# A helical minibinder for a Pleosporomycetidae TPR-like protein

The target is a TPR-like protein from Pleosporomycetidae, possibly a single domain of it: MYQRALQGKEKAGVPEHSILKELNNLGILYKNLGRLNEAEKMYQRALQGYEKAWGPEHTSTLNTVNNLGLLYADLGRHNEAEKMYHRALNGFEKRLGYEHERCRRLRRVLAALERSL

The starting design is a 79-residue minibinder: QKLSSSESDKYFKESLTTLRKLIKSLLKILQEDDDDDDDESRRRRFPRIKSSLKTLDEIMREFNRLLRERESKSGQQIQ

Computed backbone of the complex, before any changes:
Amino acid sequence: MYQRALQGKEKAGVPEHSILKELNNLGILYKNLGRLNEAEKMYQRALQGYEKAWGPEHTSTLNTVNNLGLLYADLGRHNEAEKMYHRALNGFEKRLGYEHERCRRLRRVLAALERSL
Amino acid sequence: QKLSSSESDKYFKESLTTLRKLIKSLLKILQEDDDDDDDESRRRRFPRIKSSLKTLDEIMREFNRLLRERESKSGQQIQ
Repeated sequence: MYQRALQGKEKAGVPEHSILKELNNLGILYKNLGRLNEAEKMYQRALQGYEKAWGPEHTSTLNTVNNLGLLYADLGRHNEAEKMYHRALNGFEKRLGYEHERCRRLRRVLAALERSL
Repeated sequence: QKLSSSESDKYFKESLTTLRKLIKSLLKILQEDDDDDDDESRRRRFPRIKSSLKTLDEIMREFNRLLRERESKSGQQIQ
């Protein structure tokens, strides 16, 4: 847990945290609409802002990382998807514990991805 | 003509509020309970949101313009 995770809110040029939820939700929306390139842009903007605002292992950050993993898998960018899934899994295991349902589900997703490579 | 800083903040907040409502409405339609995840289910949902997709594109264009304007001013904080 980063004790100085709030530094990003004070830096010029970092998106105000009040729009980060909307950016992530736009990513979800665009993905459901099949507009995958727009979804990627929204998720990347949200991720950048969440990392600056609350740090790389905050729950909101990890949720967006997981969403990017799912998107990259849909785009056929399997190496990038695997990197995102591992990042999300590592963070969720630290925060929620190894046996948490989110961690178990994510490990199944990773195993399925690795079998398809 | 360029808007003042106060006017720009007002339009940005209005645009954001409109965007939030639209996102919520569209996600609700797209997430309606339906075990059938095939082309028929998608075709059934798509016409219901078609006009909202045009509105989404228009709102996103304006929102991105306002956001770039706020971020480029460096001393301007999004409220």

The site centres on a hydrophobic helical surface formed by target L26, I28, L29, Y30 and L33. Target I19 and E22 lie toward one end and target R35 at the other, and the binder covers this stretch with two helices. Below, target residues are labelled as such, and all others belong to the binder.

All structures and outcomes here are computed predictions, and none has been confirmed by experiment. Each variant is made from, and compared with, the current lead, meaning the best design so far.

## The helix 1 face

F12N/S74D replaces F12, which rests against target I19, and S74, which has no steady target contact. The variant comes out far behind the starting design in the prediction and has no reliable binding pose. Losing a large hydrophobic ring beside target I19 is the likelier cause, though S74D may contribute.

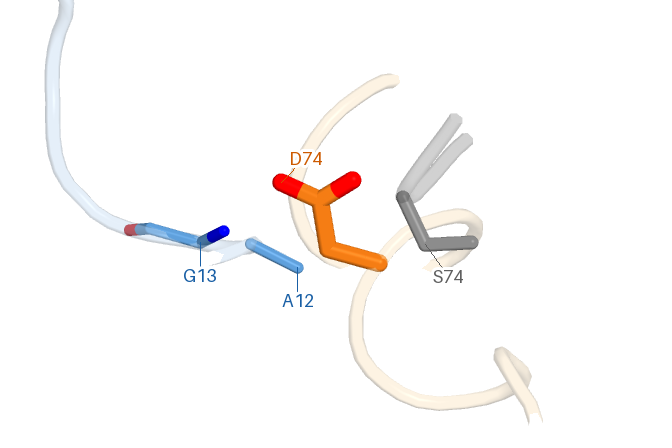
S74D is overlaid on the earlier pose near target A12 and G13, with the old side chain gray, the new one orange and target residues blue. Only one of the repeated predictions is pictured each time, with dashes for its possible hydrogen bonds; the text counts only contacts that most of the models share.

L19Y/L30Y changes two helix 1 leucines, which touch target L26 and L33 respectively. The pair is predicted to be strongly deleterious, and the binder cannot be placed with confidence. Tyrosine may be too bulky or too polar for one or both sites.

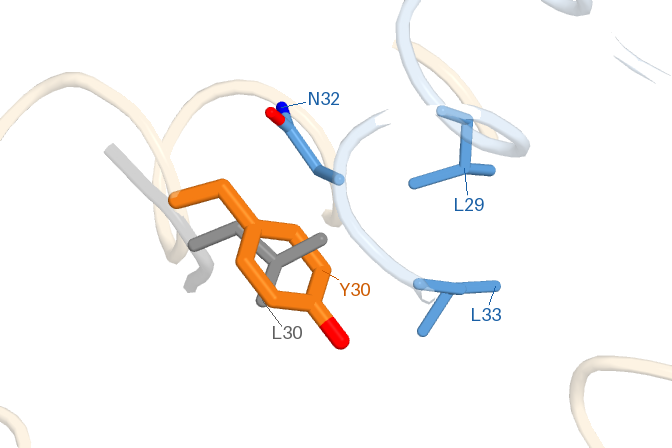
L30Y is shown with target L29, N32 and L33.

In R20K/Q77Y, the original R20 forms a salt bridge with target E22 and a hydrogen bond to the backbone of target S18, while Q77 has no lasting partner. This variant is expected to be a weaker binder. K20 still touches target E22 but makes neither polar interaction, Y77 gains no contact, and L67 loses target I19. Positive charge alone seems insufficient, perhaps because lysine lacks arginine's reach and spread of hydrogen-bond donors.

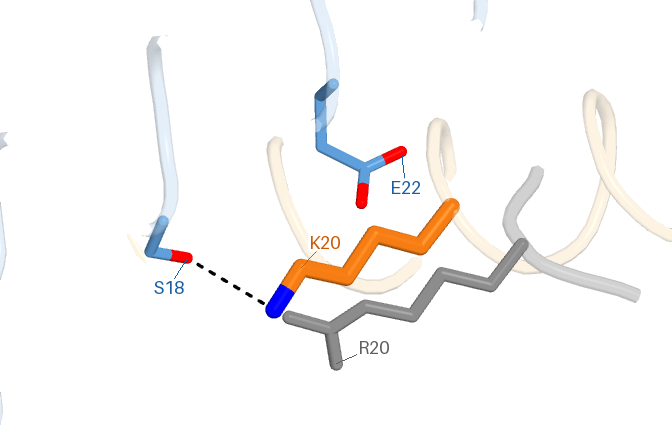
R20K is shown with target S18 and E22.

## The target's leucine patch

L53I/L56F alters helix 2, where L53 meets target L33 and L56 meets target Y30. The prediction puts it behind the current lead. I53 keeps its partner, F56 spreads across target L26, L29 and Y30, and the pose shifts. Broader contact need not mean a better fit: the ring or the branched isoleucine may disturb how the helices sit.

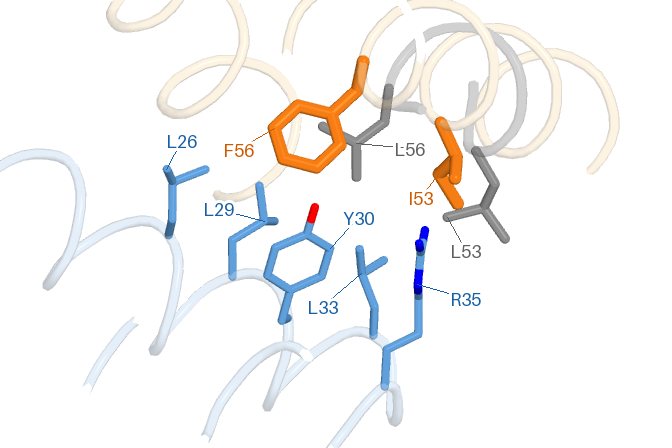
L53I and L56F appear with target L26, L29, Y30, L33 and R35.

I23N/S74L replaces I23, which lies against target N25 and L26, along with the noncontacting S74. A much weaker binder is expected, and no dependable pose emerges. A polar amide in the middle of the interface probably cannot supply isoleucine's hydrophobic packing.

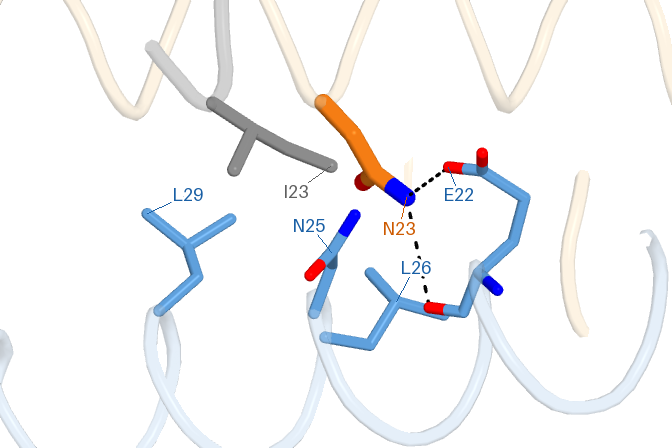
I23N is shown with target E22, N25, L26 and L29.

L26N/I78A changes the binder's L26, which touches target L29, and I78, which has no steady contact. It falls far behind in the prediction, with its placement uncertain. The likely explanation is again a polar group facing a target leucine.

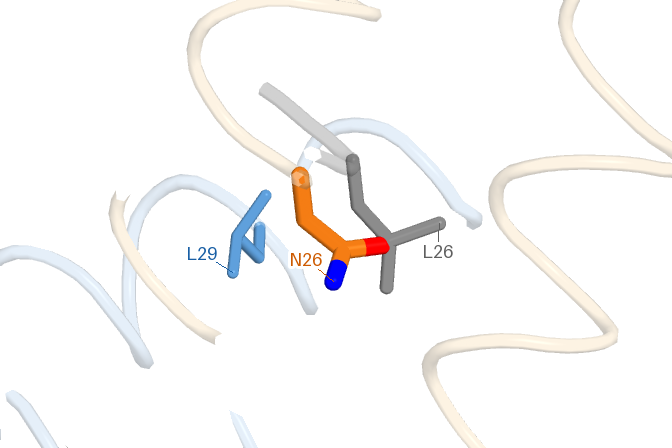
The binder's L26N is shown beside target L29.

L30W/L67Q affects both ends of the interface, with L30 on target L33 and L67 on target I19. The combination is predicted to be highly deleterious and gives no trustworthy pose. Tryptophan's bulk, glutamine's polarity or both could be responsible.

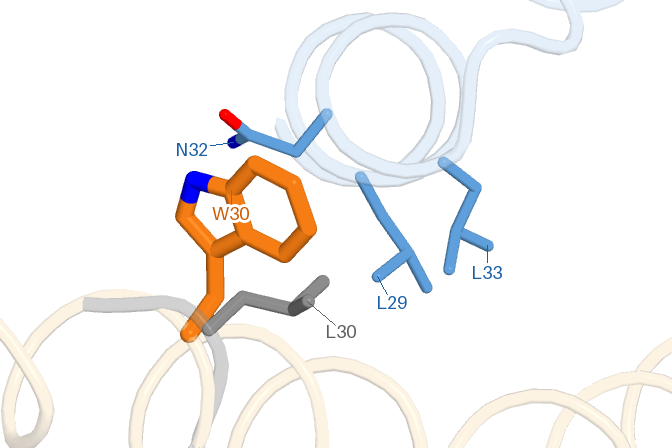
L30W is overlaid on the earlier pose beside target L29, N32 and L33.

## Helix 2 and the region around target I19

E40K/Q77E changes the charge at two helix 2 positions, neither in steady contact with the target. It comes out ahead in the prediction and becomes the current lead, so both replacements carry forward. Neither new side chain has a steady contact either, but the pose shifts. In this lead, R70 forms a salt bridge with target E16 and L16 reaches target I19, while R20 no longer bonds to target S18. The effect appears indirect, and the contacts do not reveal which replacement matters.

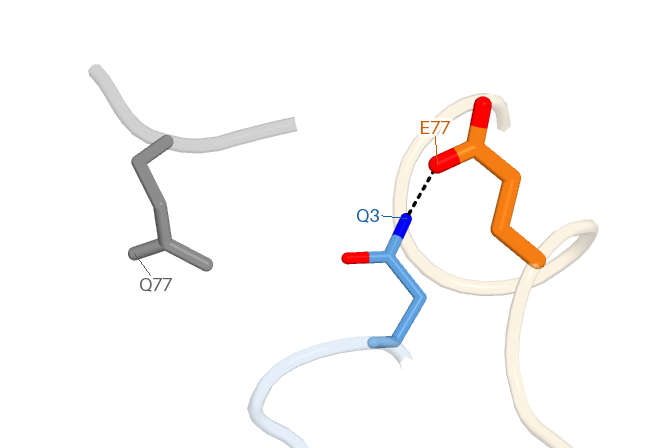
Q77E is shown near target Q3, with the old binder overlaid on the new pose.

F12L/L27I makes two conservative replacements, at F12 on target I19 and at L27 on target I28 and L29. The variant is expected to be a far weaker binder than the current lead and has no reliable pose. Both positions remain hydrophobic, which suggests that shape matters at one or both.

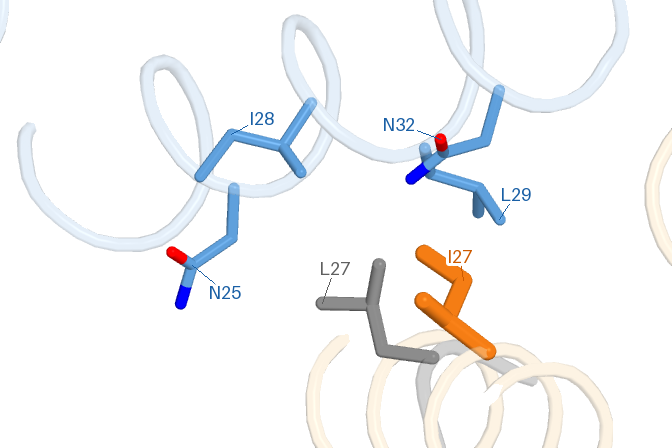
L27I is overlaid on the earlier pose beside target N25, I28, L29 and N32.

L16Y/L67A enlarges L16, which touches target I19 and E22, and shortens L67, another partner of target I19. The prediction places it far behind, without a dependable pose. Crowding at position 16 or a gap at position 67 could spoil the cluster around target I19.

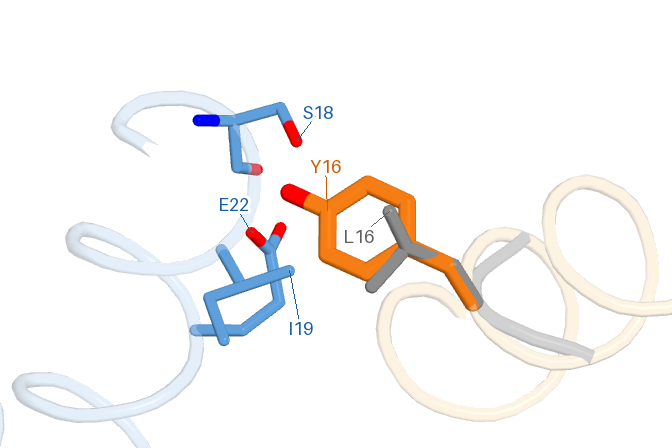
L16Y is overlaid on the earlier pose beside target S18, I19 and E22.

R20M/R70F replaces the arginines that pair with target E22 and E16 respectively. This is predicted to be strongly deleterious, and the binder's position becomes uncertain. Neither new side chain can form a salt bridge, so both glutamates probably lose their charge partners.

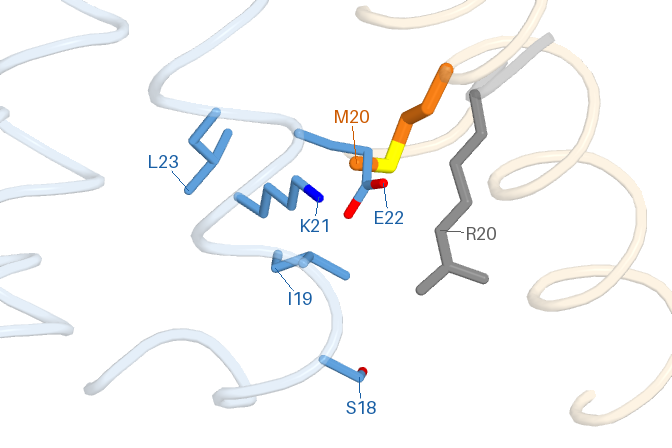
R20M is overlaid on the earlier pose near target S18, I19, K21 and E22.

F12L/R70I changes the ring on target I19 and the arginine paired with target E16. Much weaker binding is expected, and no convincing pose is found. Both variants containing F12L fare badly, consistent with a need for the ring, but the lost salt bridge could also explain this result.

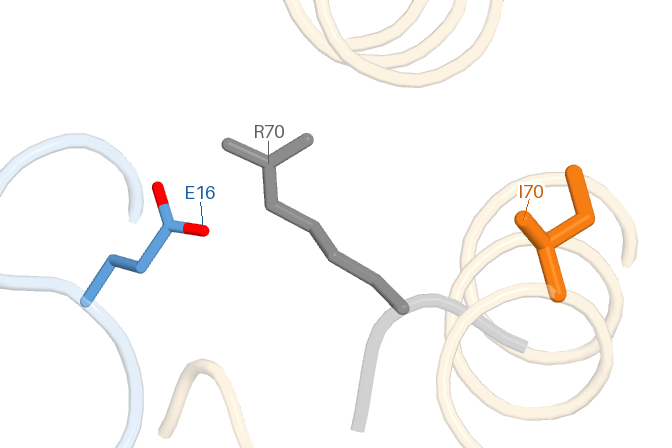
R70I is overlaid on the earlier pose beside target E16.

## From the central patch to target L33 and R35

L30W/E77D replaces L30, on target L33, and shortens the noncontacting E77. It lands far behind the current lead in the prediction. The binder adopts a different pose in which neither new residue holds a target contact. Since E77D is a mild change, the likely cause is that tryptophan does not fit where leucine sits.

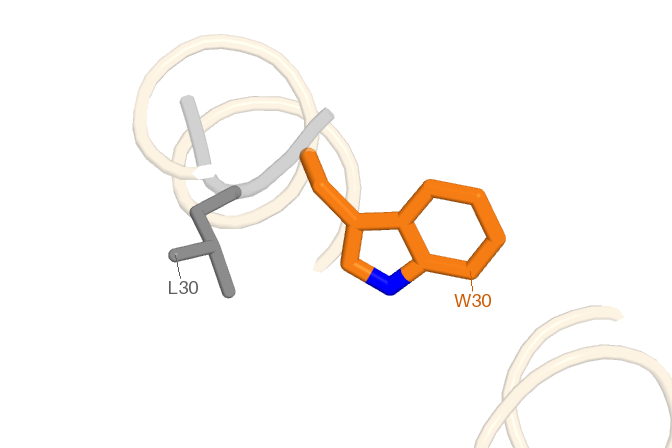
L30W is shown with the old binder overlaid on the new pose and no target residue close enough to draw.

L53V/Q79L trims L53, which also touches target L33, and replaces the terminal Q79, which has no steady partner. The pair is predicted to be beneficial, and both replacements join the current lead. V53 retains the contact with target L33, while L79 makes no lasting one. The smaller valine may settle more comfortably, but the contacts do not explain the gain or assign it to either replacement.

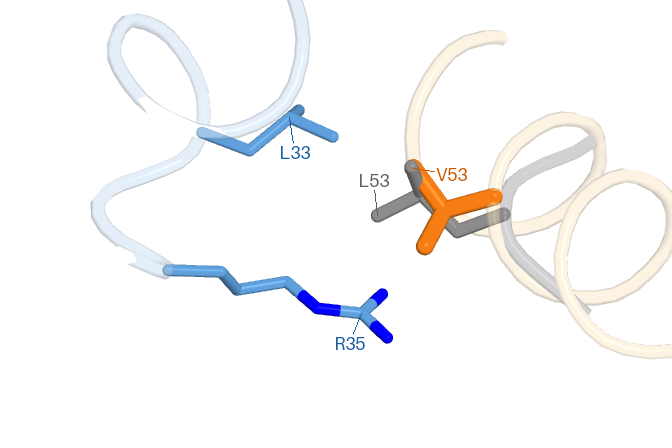
L53V is shown with target L33 and R35, with the old binder overlaid on the new pose.

I23A/R68K shortens I23, now against target E22, N25 and L26, and changes the noncontacting R68. It is expected to be a weaker binder. A23 only grazes target E22 and L29, and K68 has no steady partner. As the pose shifts, L27 and L30 gain target N32 and L56 gains target L29, while F63 loses its packing against target I19 and R70 against target E16. Alanine probably leaves a central gap that the binder moves to fill, at the expense of one end.

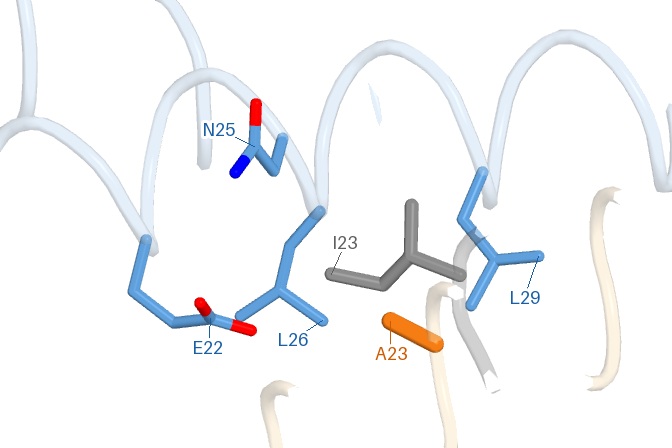
I23A is shown with target E22, N25, L26 and L29.

L30K/D57H replaces L30, on target L33, and D57, which forms a salt bridge with target R35. The variant comes out far behind in the prediction and cannot be placed reliably. Either a charge facing the target leucine or the loss of the acidic partner could account for this.

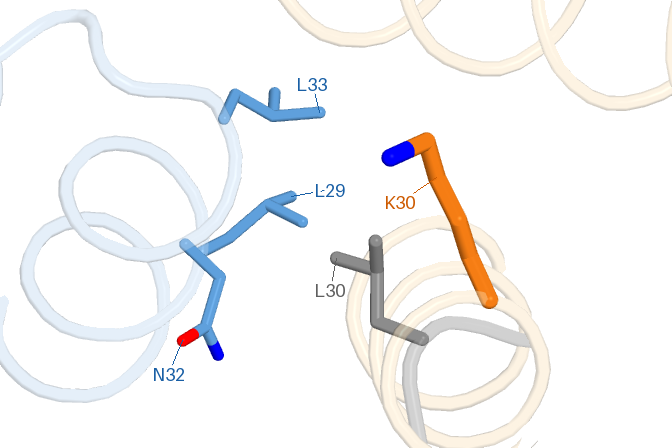
L30K is overlaid on the earlier pose beside target L29, N32 and L33.

Q1S/D57H pairs the same replacement of target R35's partner with a change at Q1, which has no steady contact. It is predicted to be severely deleterious, again with no reliable pose. With L30 intact and the other change at the chain's tip, this points to the D57 salt bridge, which histidine is unlikely to reproduce.

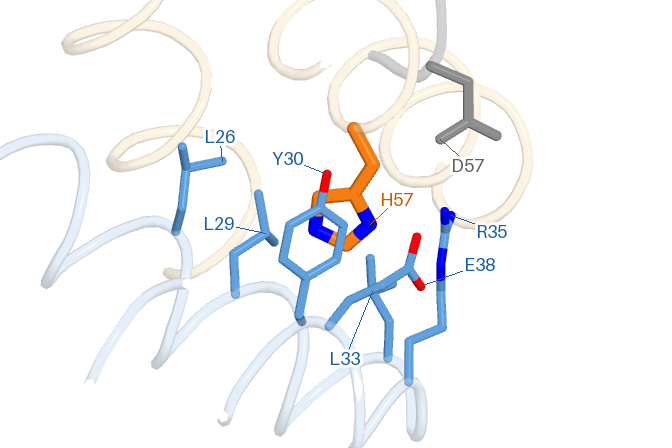
D57H is overlaid on the earlier pose near target Y30, L33, R35 and E38.

L30K/V53L changes both residues that touch target L33, returning position 53 to leucine. The result is expected to be a far weaker binder. L53 keeps target L33, but K30 lies against target N32 instead. The pose shifts, N64 gains a hydrogen bond to target R45, and R70 loses its packing and salt bridge with target E16. Since earlier leads accommodate L53, lysine is probably the main problem, although the reversal may add to it.

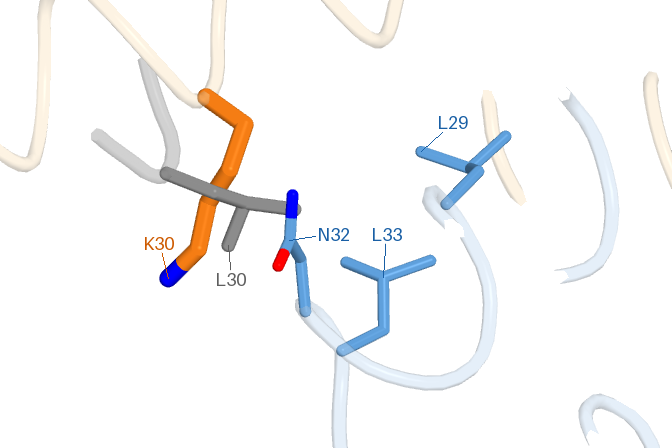
L30K is shown with target L29, N32 and L33.

## The whole interface

The best design overall carries E40K/L53V/Q77E/Q79L and comes out far ahead of the start in the prediction, with a confidently modelled interface.

Its sequence is: QKLSSSESDKYFKESLTTLRKLIKSLLKILQEDDDDDDDKSRRRRFPRIKSSVKTLDEIMREFNRLLRERESKSGQEIL

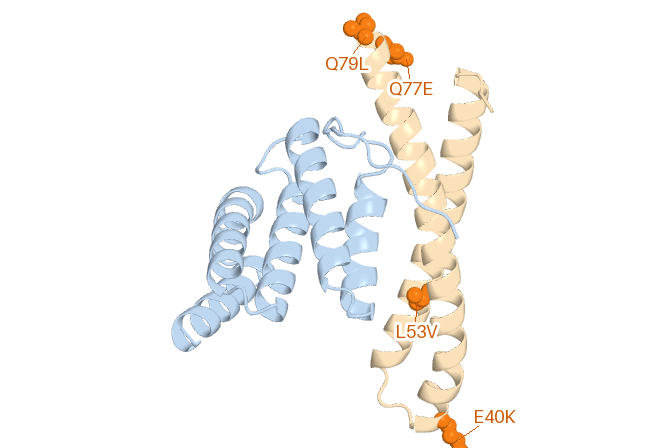
The final complex shows the target in pale blue and the binder in pale orange, with side chains that differ from the start as orange spheres.

The predictions favor a closely fitted hydrophobic face. I23, L26, L27, L56 and M60 cover the central patch from target N25 to Y30, while F12, L16, F63 and L67 gather around target I19. Target L33 is best served by leucine at position 30 and a compact aliphatic residue at 53, valine in the best design. Salt bridges flank this face, favoring arginine at 20 and 70 for target E22 and E16, and aspartate at 57 for target R35.

Because the replacements come in pairs, these preferences are inferences. The predictions argue against polar or very small residues in the central patch, aromatics in place of interface leucines, lysine at 30, and removal of the charge partners. Even conservative replacements at 12, 20 and 27 appear in variants that fall behind. The favored variants preserve the chemistry of the contact face and make most of their changes outside it, at positions 40, 77 and 79.